# Side-chain swaps in a minibinder against a polymerase beta nucleotidyltransferase domain-containing protein

The target was a polymerase beta nucleotidyltransferase domain-containing protein from Ignavibacteria.

Target sequence: MINLLNTMLFEKKHKEKIIAEYLLAKDEVLFAYIFGSFVDKDNYHDIDIAVYLKDDFDKNDFKKFPYGYESGEIADLNLLVRSDVDFIVMNCAEILIQKRIIDRGIRIFSKDERKRISYENYIRKLYIDSAHLRNIRRHYLSGKIRNA

Starting binder sequence: SREEEERLRRELERLIEILKYYRRKGIKDKRIIRAVIEKAGDLAKEVEASGSSSLRELMAILAEELEKVLEAL

Computed backbone of the complex, before any changes:
Amino acid sequence: MINLLNTMLFEKKHKEKIIAEYLLAKDEVLFAYIFGSFVDKDNYHDIDIAVYLKDDFDKNDFKKFPYGYESGEIADLNLLVRSDVDFIVMNCAEILIQKRIIDRGIRIFSKDERKRISYENYIRKLYIDSAHLRNIRRHYLSGKIRNA
Amino acid sequence: SREEEERLRRELERLIEILKYYRRKGIKDKRIIRAVIEKAGDLAKEVEASGSSSLRELMAILAEELEKVLEAL
Repeated sequence: MINLLNTMLFEKKHKEKIIAEYLLAKDEVLFAYIFGSFVDKDNYHDIDIAVYLKDDFDKNDFKKFPYGYESGEIADLNLLVRSDVDFIVMNCAEILIQKRIIDRGIRIFSKDERKRISYENYIRKLYIDSAHLRNIRRHYLSGKIRNA
Repeated sequence: SREEEERLRRELERLIEILKYYRRKGIKDKRIIRAVIEKAGDLAKEVEASGSSSLRELMAILAEELEKVLEAL
């Protein structure tokens, strides 16, 4: 019988729900994803979380976040789900990481679907354009980046 | 009070998790480390004033995690 598999699937779904509820309650978070081994593998070691924050949110306010915004979120989430969590702010992550998250991640909620769709389209375009820019930089005499 | 003990417990546990994160990532930001040391000192005073043996145990864990981070610098 598959009682162990059902228990594992309920545990993953339960943790996903806890994470979604926690992040949804945060005013600064517009939408969020889970990605990495939690999504890709049956047996995961840690939970990779990505958020897109409101444009006017200052995560670098050291008076409010003396140990860093991300470290605080990781600490709170680790204690909440009793698992090792990694936490990425997509707004300032490298393009390759953002591209992987939007392509392979599971969106766990969105407060602003029009913004999310526009953001994902922008990142895909930027990924294509940055590939052209990388080629131009290698040759540095190749001229201007072509717009898509 | 019981409410104060629960607050101290949450603060200690949270700071322990923050230190584990920075050790895992290898982050060496001196400003953050100084902030952690200062908060840990403040918590140590409150823990001693509380008389709670369970809080002293958490404080010892925090001190150990802080030493691990400092040794990695």

Nothing here was measured; all structures and effects on binding were predicted by computation.

## Trial 1: Y22W

In the binder's first helix, Tyr22 rested on the target's Ser71 and hydrogen-bonded to both that residue and the backbone of Tyr67. The Y22W variant was predicted to engage the target less strongly than the starting design did. Tryptophan kept a bond to Ser71 and lay against Tyr67, but lost the backbone bond, which probably depended on the tyrosine hydroxyl. Tyr22 was retained.

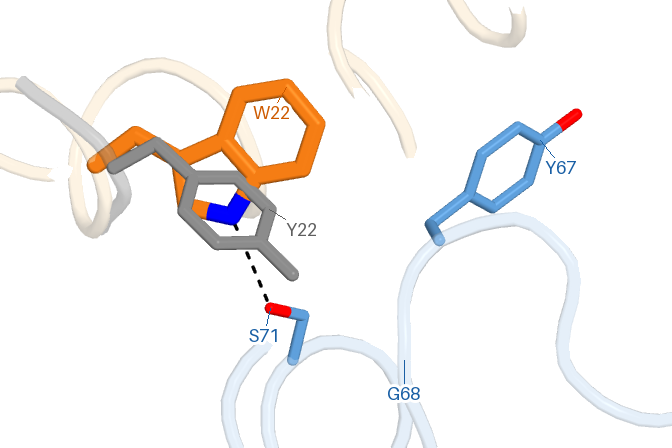
Y22W beside target Tyr67, Gly68 and Ser71, with the old side chain gray, the new one orange and target residues blue. Here and below, any dashes link polar atoms that lie close in one sampled model; the text goes by what most predictions agree on, which may be fewer bonds.

## Trial 2: E13A

Glu13, also in the first helix, lay against the target's Leu79. E13A yielded a tighter predicted binder and was carried forward. Alanine kept the contact, so the gain may have come from removing a charge beside a hydrophobic residue, or from alanine's preference for helices.

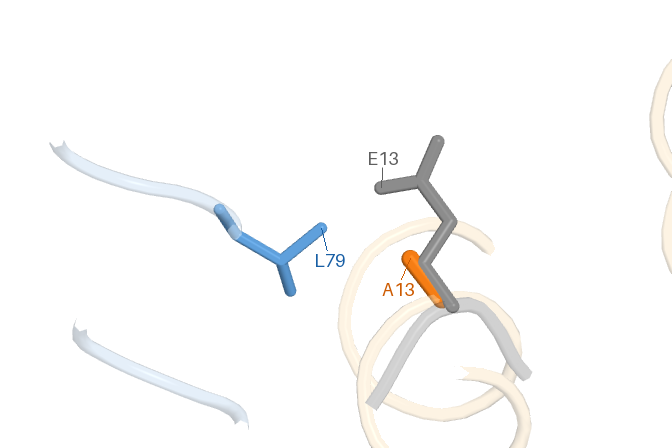
E13A beside target Leu79.

## Trial 3: A13I

The next swap replaced the new Ala13, which touched only target Leu79. What A13I produced was much weaker predicted binding, and alanine stayed. Isoleucine still reached Leu79, but three packing contacts disappeared: binder Arg14 with target Asp76, Glu17 with Leu79, and Ile18 with Ala75. A side chain branched so near the backbone may have disturbed the seating of the helix.

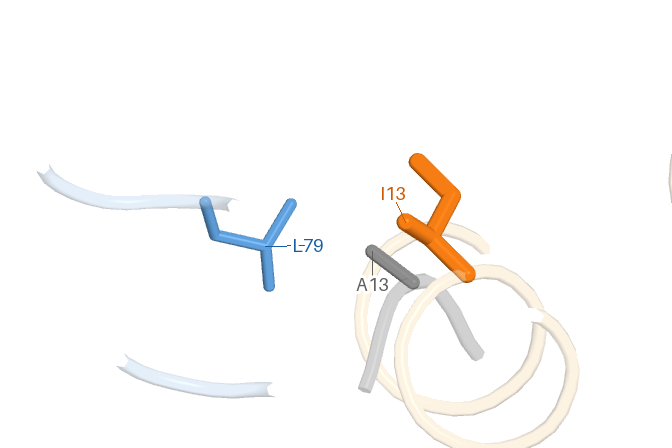
A13I beside target Leu79.

## Trial 4: I18L

Ile18, in the first helix, sat against target Tyr67, Ser71 and Ala75. With I18L, the predicted outcome was a steep decline, and the swap was dropped. Leucine touched the same three residues, but binder Leu15 lost its contact with Tyr67. Since the two isomers differ in branching, this position seemed to depend on shape as well as hydrophobicity.

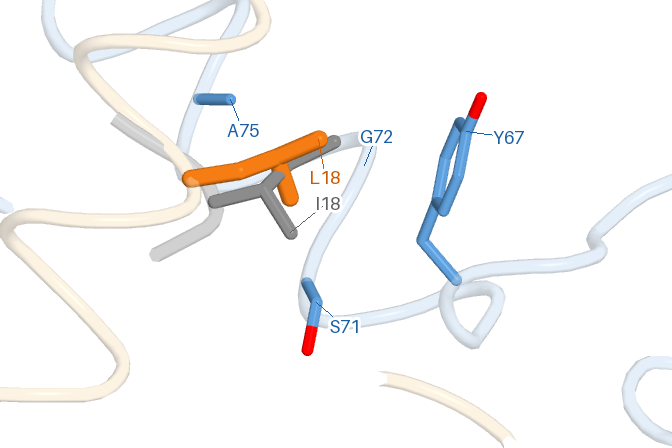
I18L among target Tyr67, Ser71, Gly72 and Ala75.

## Trial 5: I32Q

From the second helix, Ile32 leaned on the target's Tyr67. The I32Q variant was predicted to bind more strongly than the best design so far, and replaced it. Glutamine kept the Tyr67 contact, while binder Tyr22 lost its hydrogen bond to Ser71. These changes did not account for the gain.

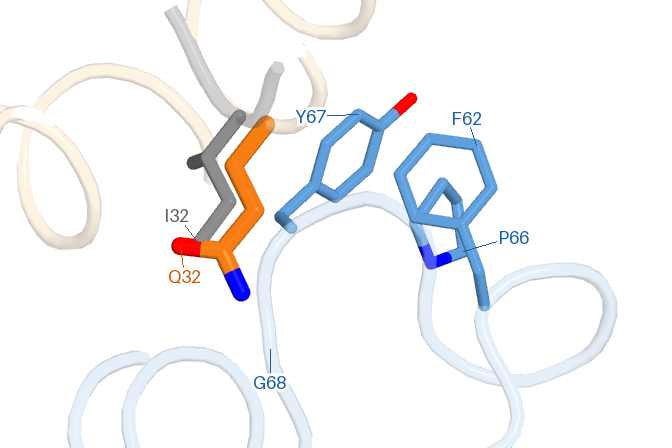
I32Q near target Phe62, Pro66, Tyr67 and Gly68.

## Trial 6: K39F

Lys39, further along the second helix, also lay on target Tyr67. K39F gave a looser binder in the model and was discarded. Phenylalanine met Tyr67, but binder Leu15 lost touch with that residue, as did binder Ala35 with target Pro66. A rigid ring may have fitted this crowded spot less well than a flexible, positively charged chain.

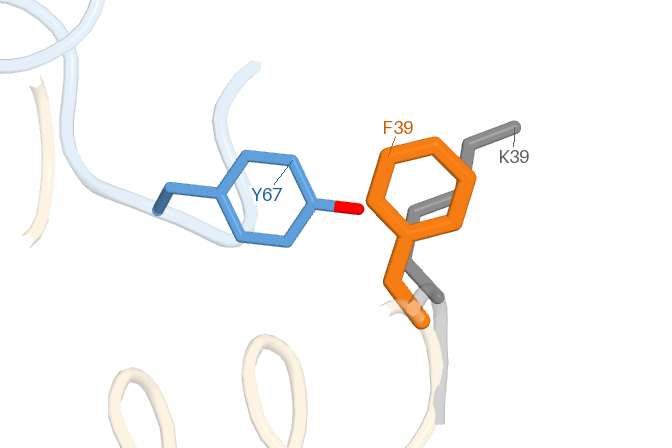
K39F beside target Tyr67.

## Trial 7: L15M

Leu15 approached target Tyr67 from the first helix. L15M left predicted binding essentially unaltered, so leucine remained. Methionine preserved the contact, and binder Tyr22 now also rested on Tyr67. Either hydrophobic chain apparently sufficed.

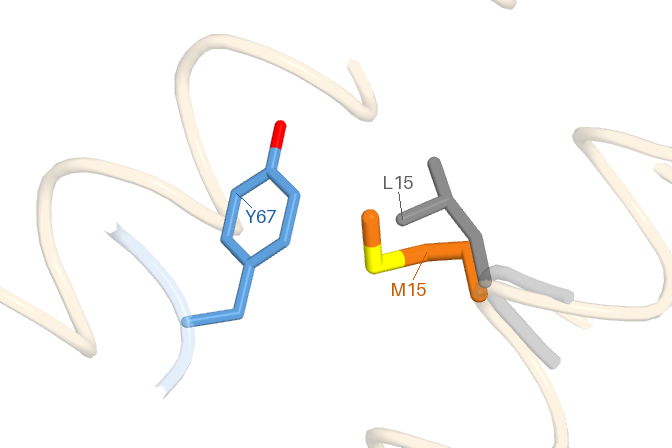
L15M beside target Tyr67.

## Trial 8: Q32N

Binder Gln32, which touched target Tyr67, was shortened by one carbon. The computed outcome of Q32N was no appreciable change, and glutamine was kept. Asparagine held the contact and added a hydrogen bond to the backbone of target Pro66, which perhaps only repaid the cost of taking the amide out of water.

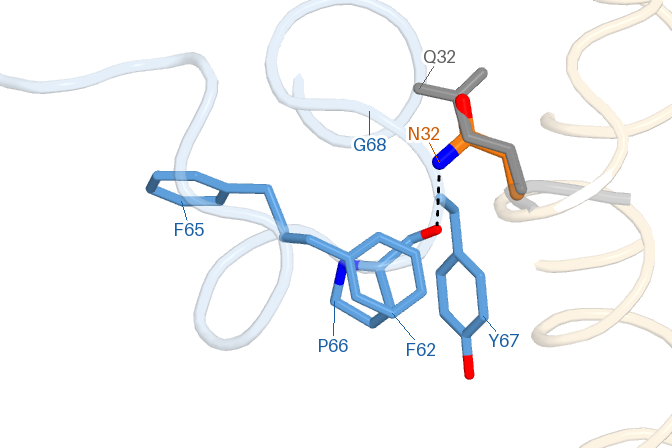
Q32N near target Phe62, Phe65, Pro66, Tyr67 and Gly68.

## Trial 9: A13L

Binder Ala13, next to target Leu79, was exchanged for leucine. The A13L variant was predicted to bind about as strongly as the best design so far and was not adopted. Leucine touched Leu79 without the losses seen with isoleucine, suggesting that branching near the backbone, more than size, had been the earlier difficulty.

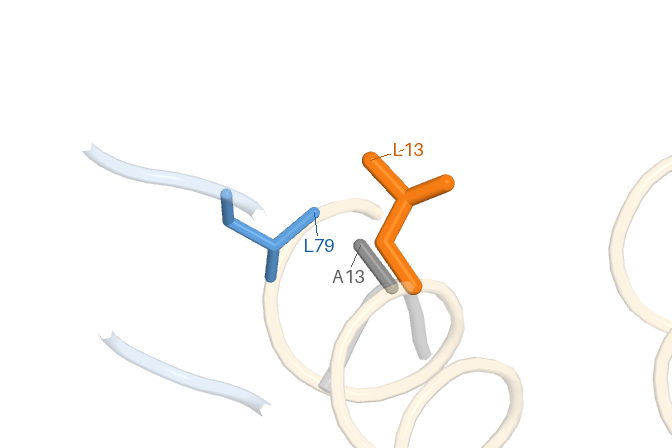
A13L beside target Leu79.

## Trial 10: L15R/R31Y

Binder Leu15 rested on target Tyr67, and Arg31, in the second helix, on target Phe62. Together, L15R/R31Y yielded a far looser predicted binder, and neither swap was kept. Arg15 still met Tyr67, but Tyr31 left Phe62 and only grazed Pro66, with which binder Ala35 lost contact. A charge at position 15 or the lost Phe62 contact could have been responsible; the trial did not separate them.

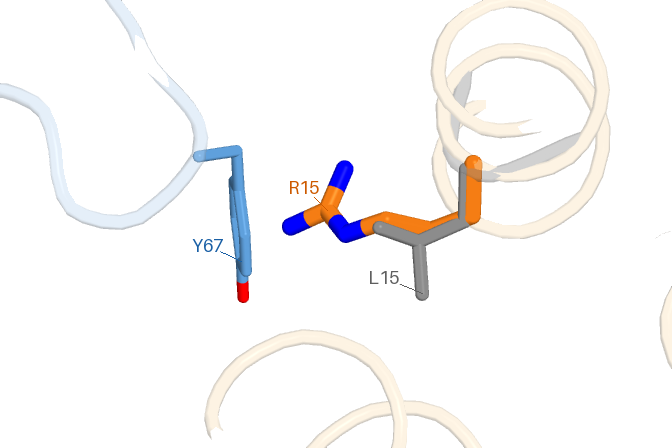
L15R beside target Tyr67.

## Trial 11: K39R

Binder Lys39, on target Tyr67, was replaced by the other long basic residue. K39R produced much the same predicted binding, and lysine stayed. Arginine maintained the contact, consistent with a flexible, positively charged chain suiting this aromatic neighbor.

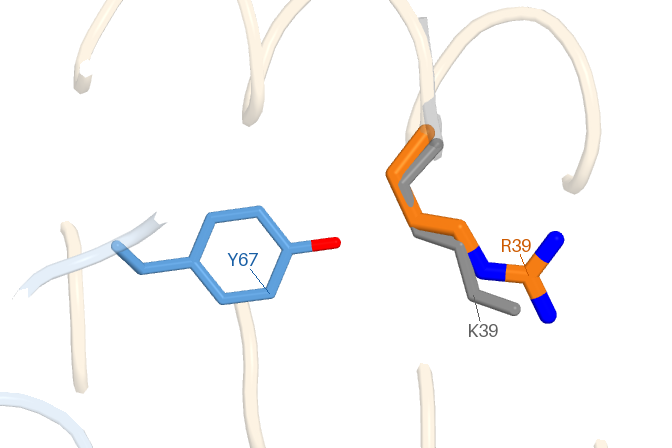
K39R beside target Tyr67.

## Trial 12: E17Q

Glu17, in the first helix, lay against target Ala75, Asn78 and Leu79 and hydrogen-bonded to Asn78. For E17Q, the prediction was no real change, and the swap was not taken up. Glutamine reproduced all these interactions, so length and hydrogen bonding probably mattered more than charge.

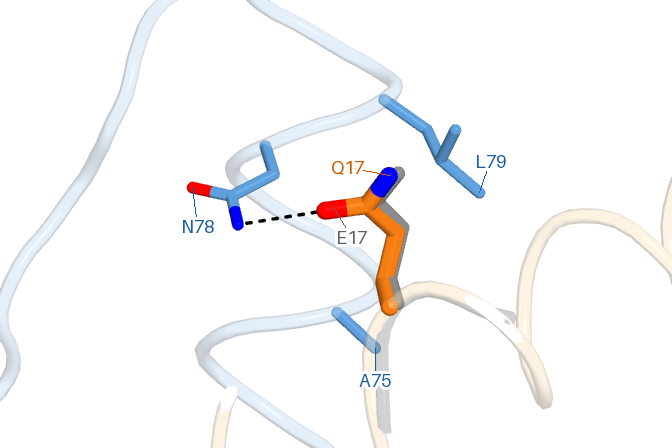
E17Q among target Ala75, Asn78 and Leu79.

## Trial 13: Y21N/K39M

Tyr21, in the first helix, covered target Ser71 and Ile74, while binder Lys39 lay on Tyr67. The Y21N/K39M variant was predicted to engage the target less strongly than the best design so far, which therefore stood. Asn21 touched Ile74 and hydrogen-bonded to Ser71, and Met39 stayed on Tyr67, but binder Ile18 lost its Ser71 contact. Removing the ring, the positive charge, or both may have caused the decline.

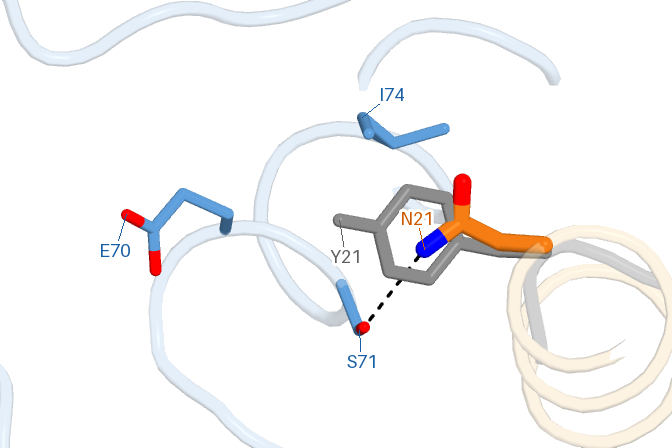
Y21N near target Glu70, Ser71 and Ile74.

## Trial 14: R10Y/Q32W

Arg10, in the first helix, had no stable contact with the target, and binder Gln32 touched Tyr67. R10Y/Q32W yielded a tighter predicted binder, and both swaps were carried forward. Tyr10 hydrogen-bonded to target Asp76 and lay against Leu79, while Trp32 spread across the target loop at Phe62, Pro66, Tyr67 and Gly68. The rings plausibly buried more surface at two separate sites, though neither was tested alone.

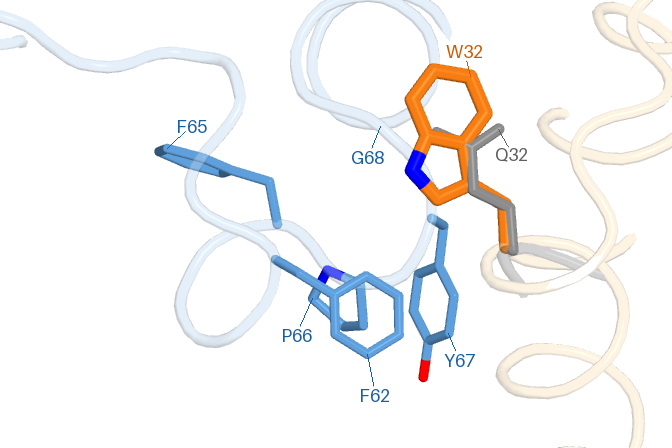
Q32W near target Phe62, Phe65, Pro66, Tyr67 and Gly68.

## Trial 15: Y10M/L15S

Binder Tyr10 contacted target Asp76 and Leu79, and Leu15 contacted Tyr67. What Y10M/L15S produced was weaker predicted binding, so both swaps were rejected. Met10 lost the hydrogen bond and scarcely reached Leu79, Ser15 made no lasting contact, and binder Ile18 came away from target Ala75. The thinner interface probably explained the decline, but the share of each swap was unresolved.

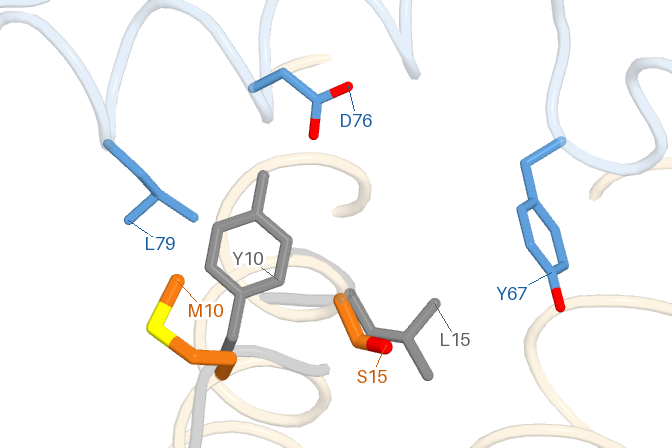
Y10M/L15S near target Tyr67, Asp76 and Leu79.

## Trial 16: R14F

Arg14, in the first helix, lay against target Asp76 and formed a salt bridge with it. The predicted outcome of R14F was little or no change, and arginine was retained. Phenylalanine gave up the salt bridge but touched Tyr67, Gly72, Ala75 and Asp76, so broader packing may have offset the lost charge pair.

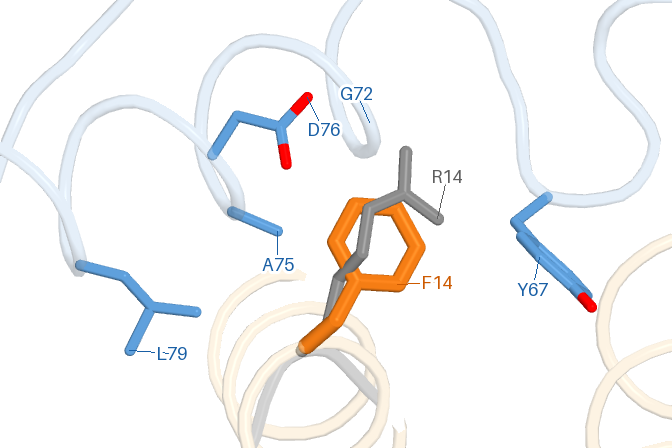
R14F among target Tyr67, Gly72, Ala75, Asp76 and Leu79.

## The resulting design

The best design overall came from trial 14 and differed from the start by R10Y/E13A/Q32W. It was predicted to bind far better than the starting design, with a confidently modelled interface.

Final binder sequence: SREEEERLRYELARLIEILKYYRRKGIKDKRWIRAVIEKAGDLAKEVEASGSSSLRELMAILAEELEKVLEAL

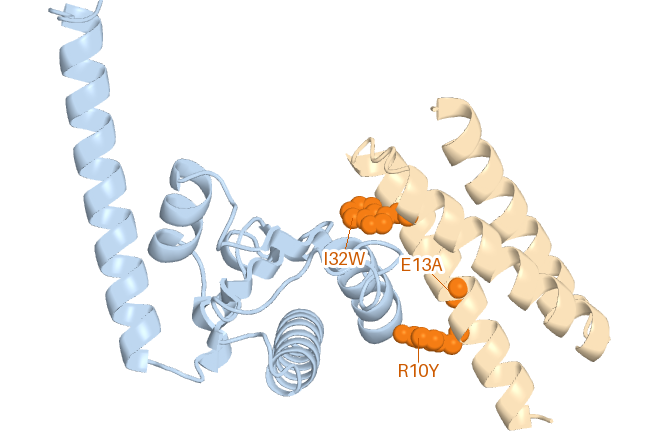
The final complex, with the target pale blue, the binder pale orange and side chains that differ from the start as orange spheres.

## What the target wants from a binder

The predictions favored enclosing the target's Tyr67 and its loop with both binder helices. This meant isoleucine at binder position 18, leucine or methionine at 15, lysine or arginine at 39, and tyrosine at 22 to bond with the loop backbone. Ala35 and Val36 completed the enclosure but were never varied. At position 32, either amide was preferable to isoleucine, and tryptophan was favored further when paired with Tyr10.

Along the target helix from Ser71 to Leu79, the predictions favored alanine or leucine at binder position 13, glutamate or glutamine at 17, and arginine or phenylalanine at 14. Support for Tyr10 and Tyr21, like that for Arg31 against target Phe62, came only from paired swaps. Binder Arg24 and Lys25 formed salt bridges with target Asp86 that went untested.

The swaps to avoid, as modelled, were isoleucine at 13 and leucine at 18 above all, followed by tryptophan at 22 and phenylalanine at 39. The pairs Y21N/K39M, Y10M/L15S and especially L15R/R31Y were also disfavored. Most of these cost neighboring residues their contacts, suggesting that a side chain had to fit the surrounding packing as well as reach the target.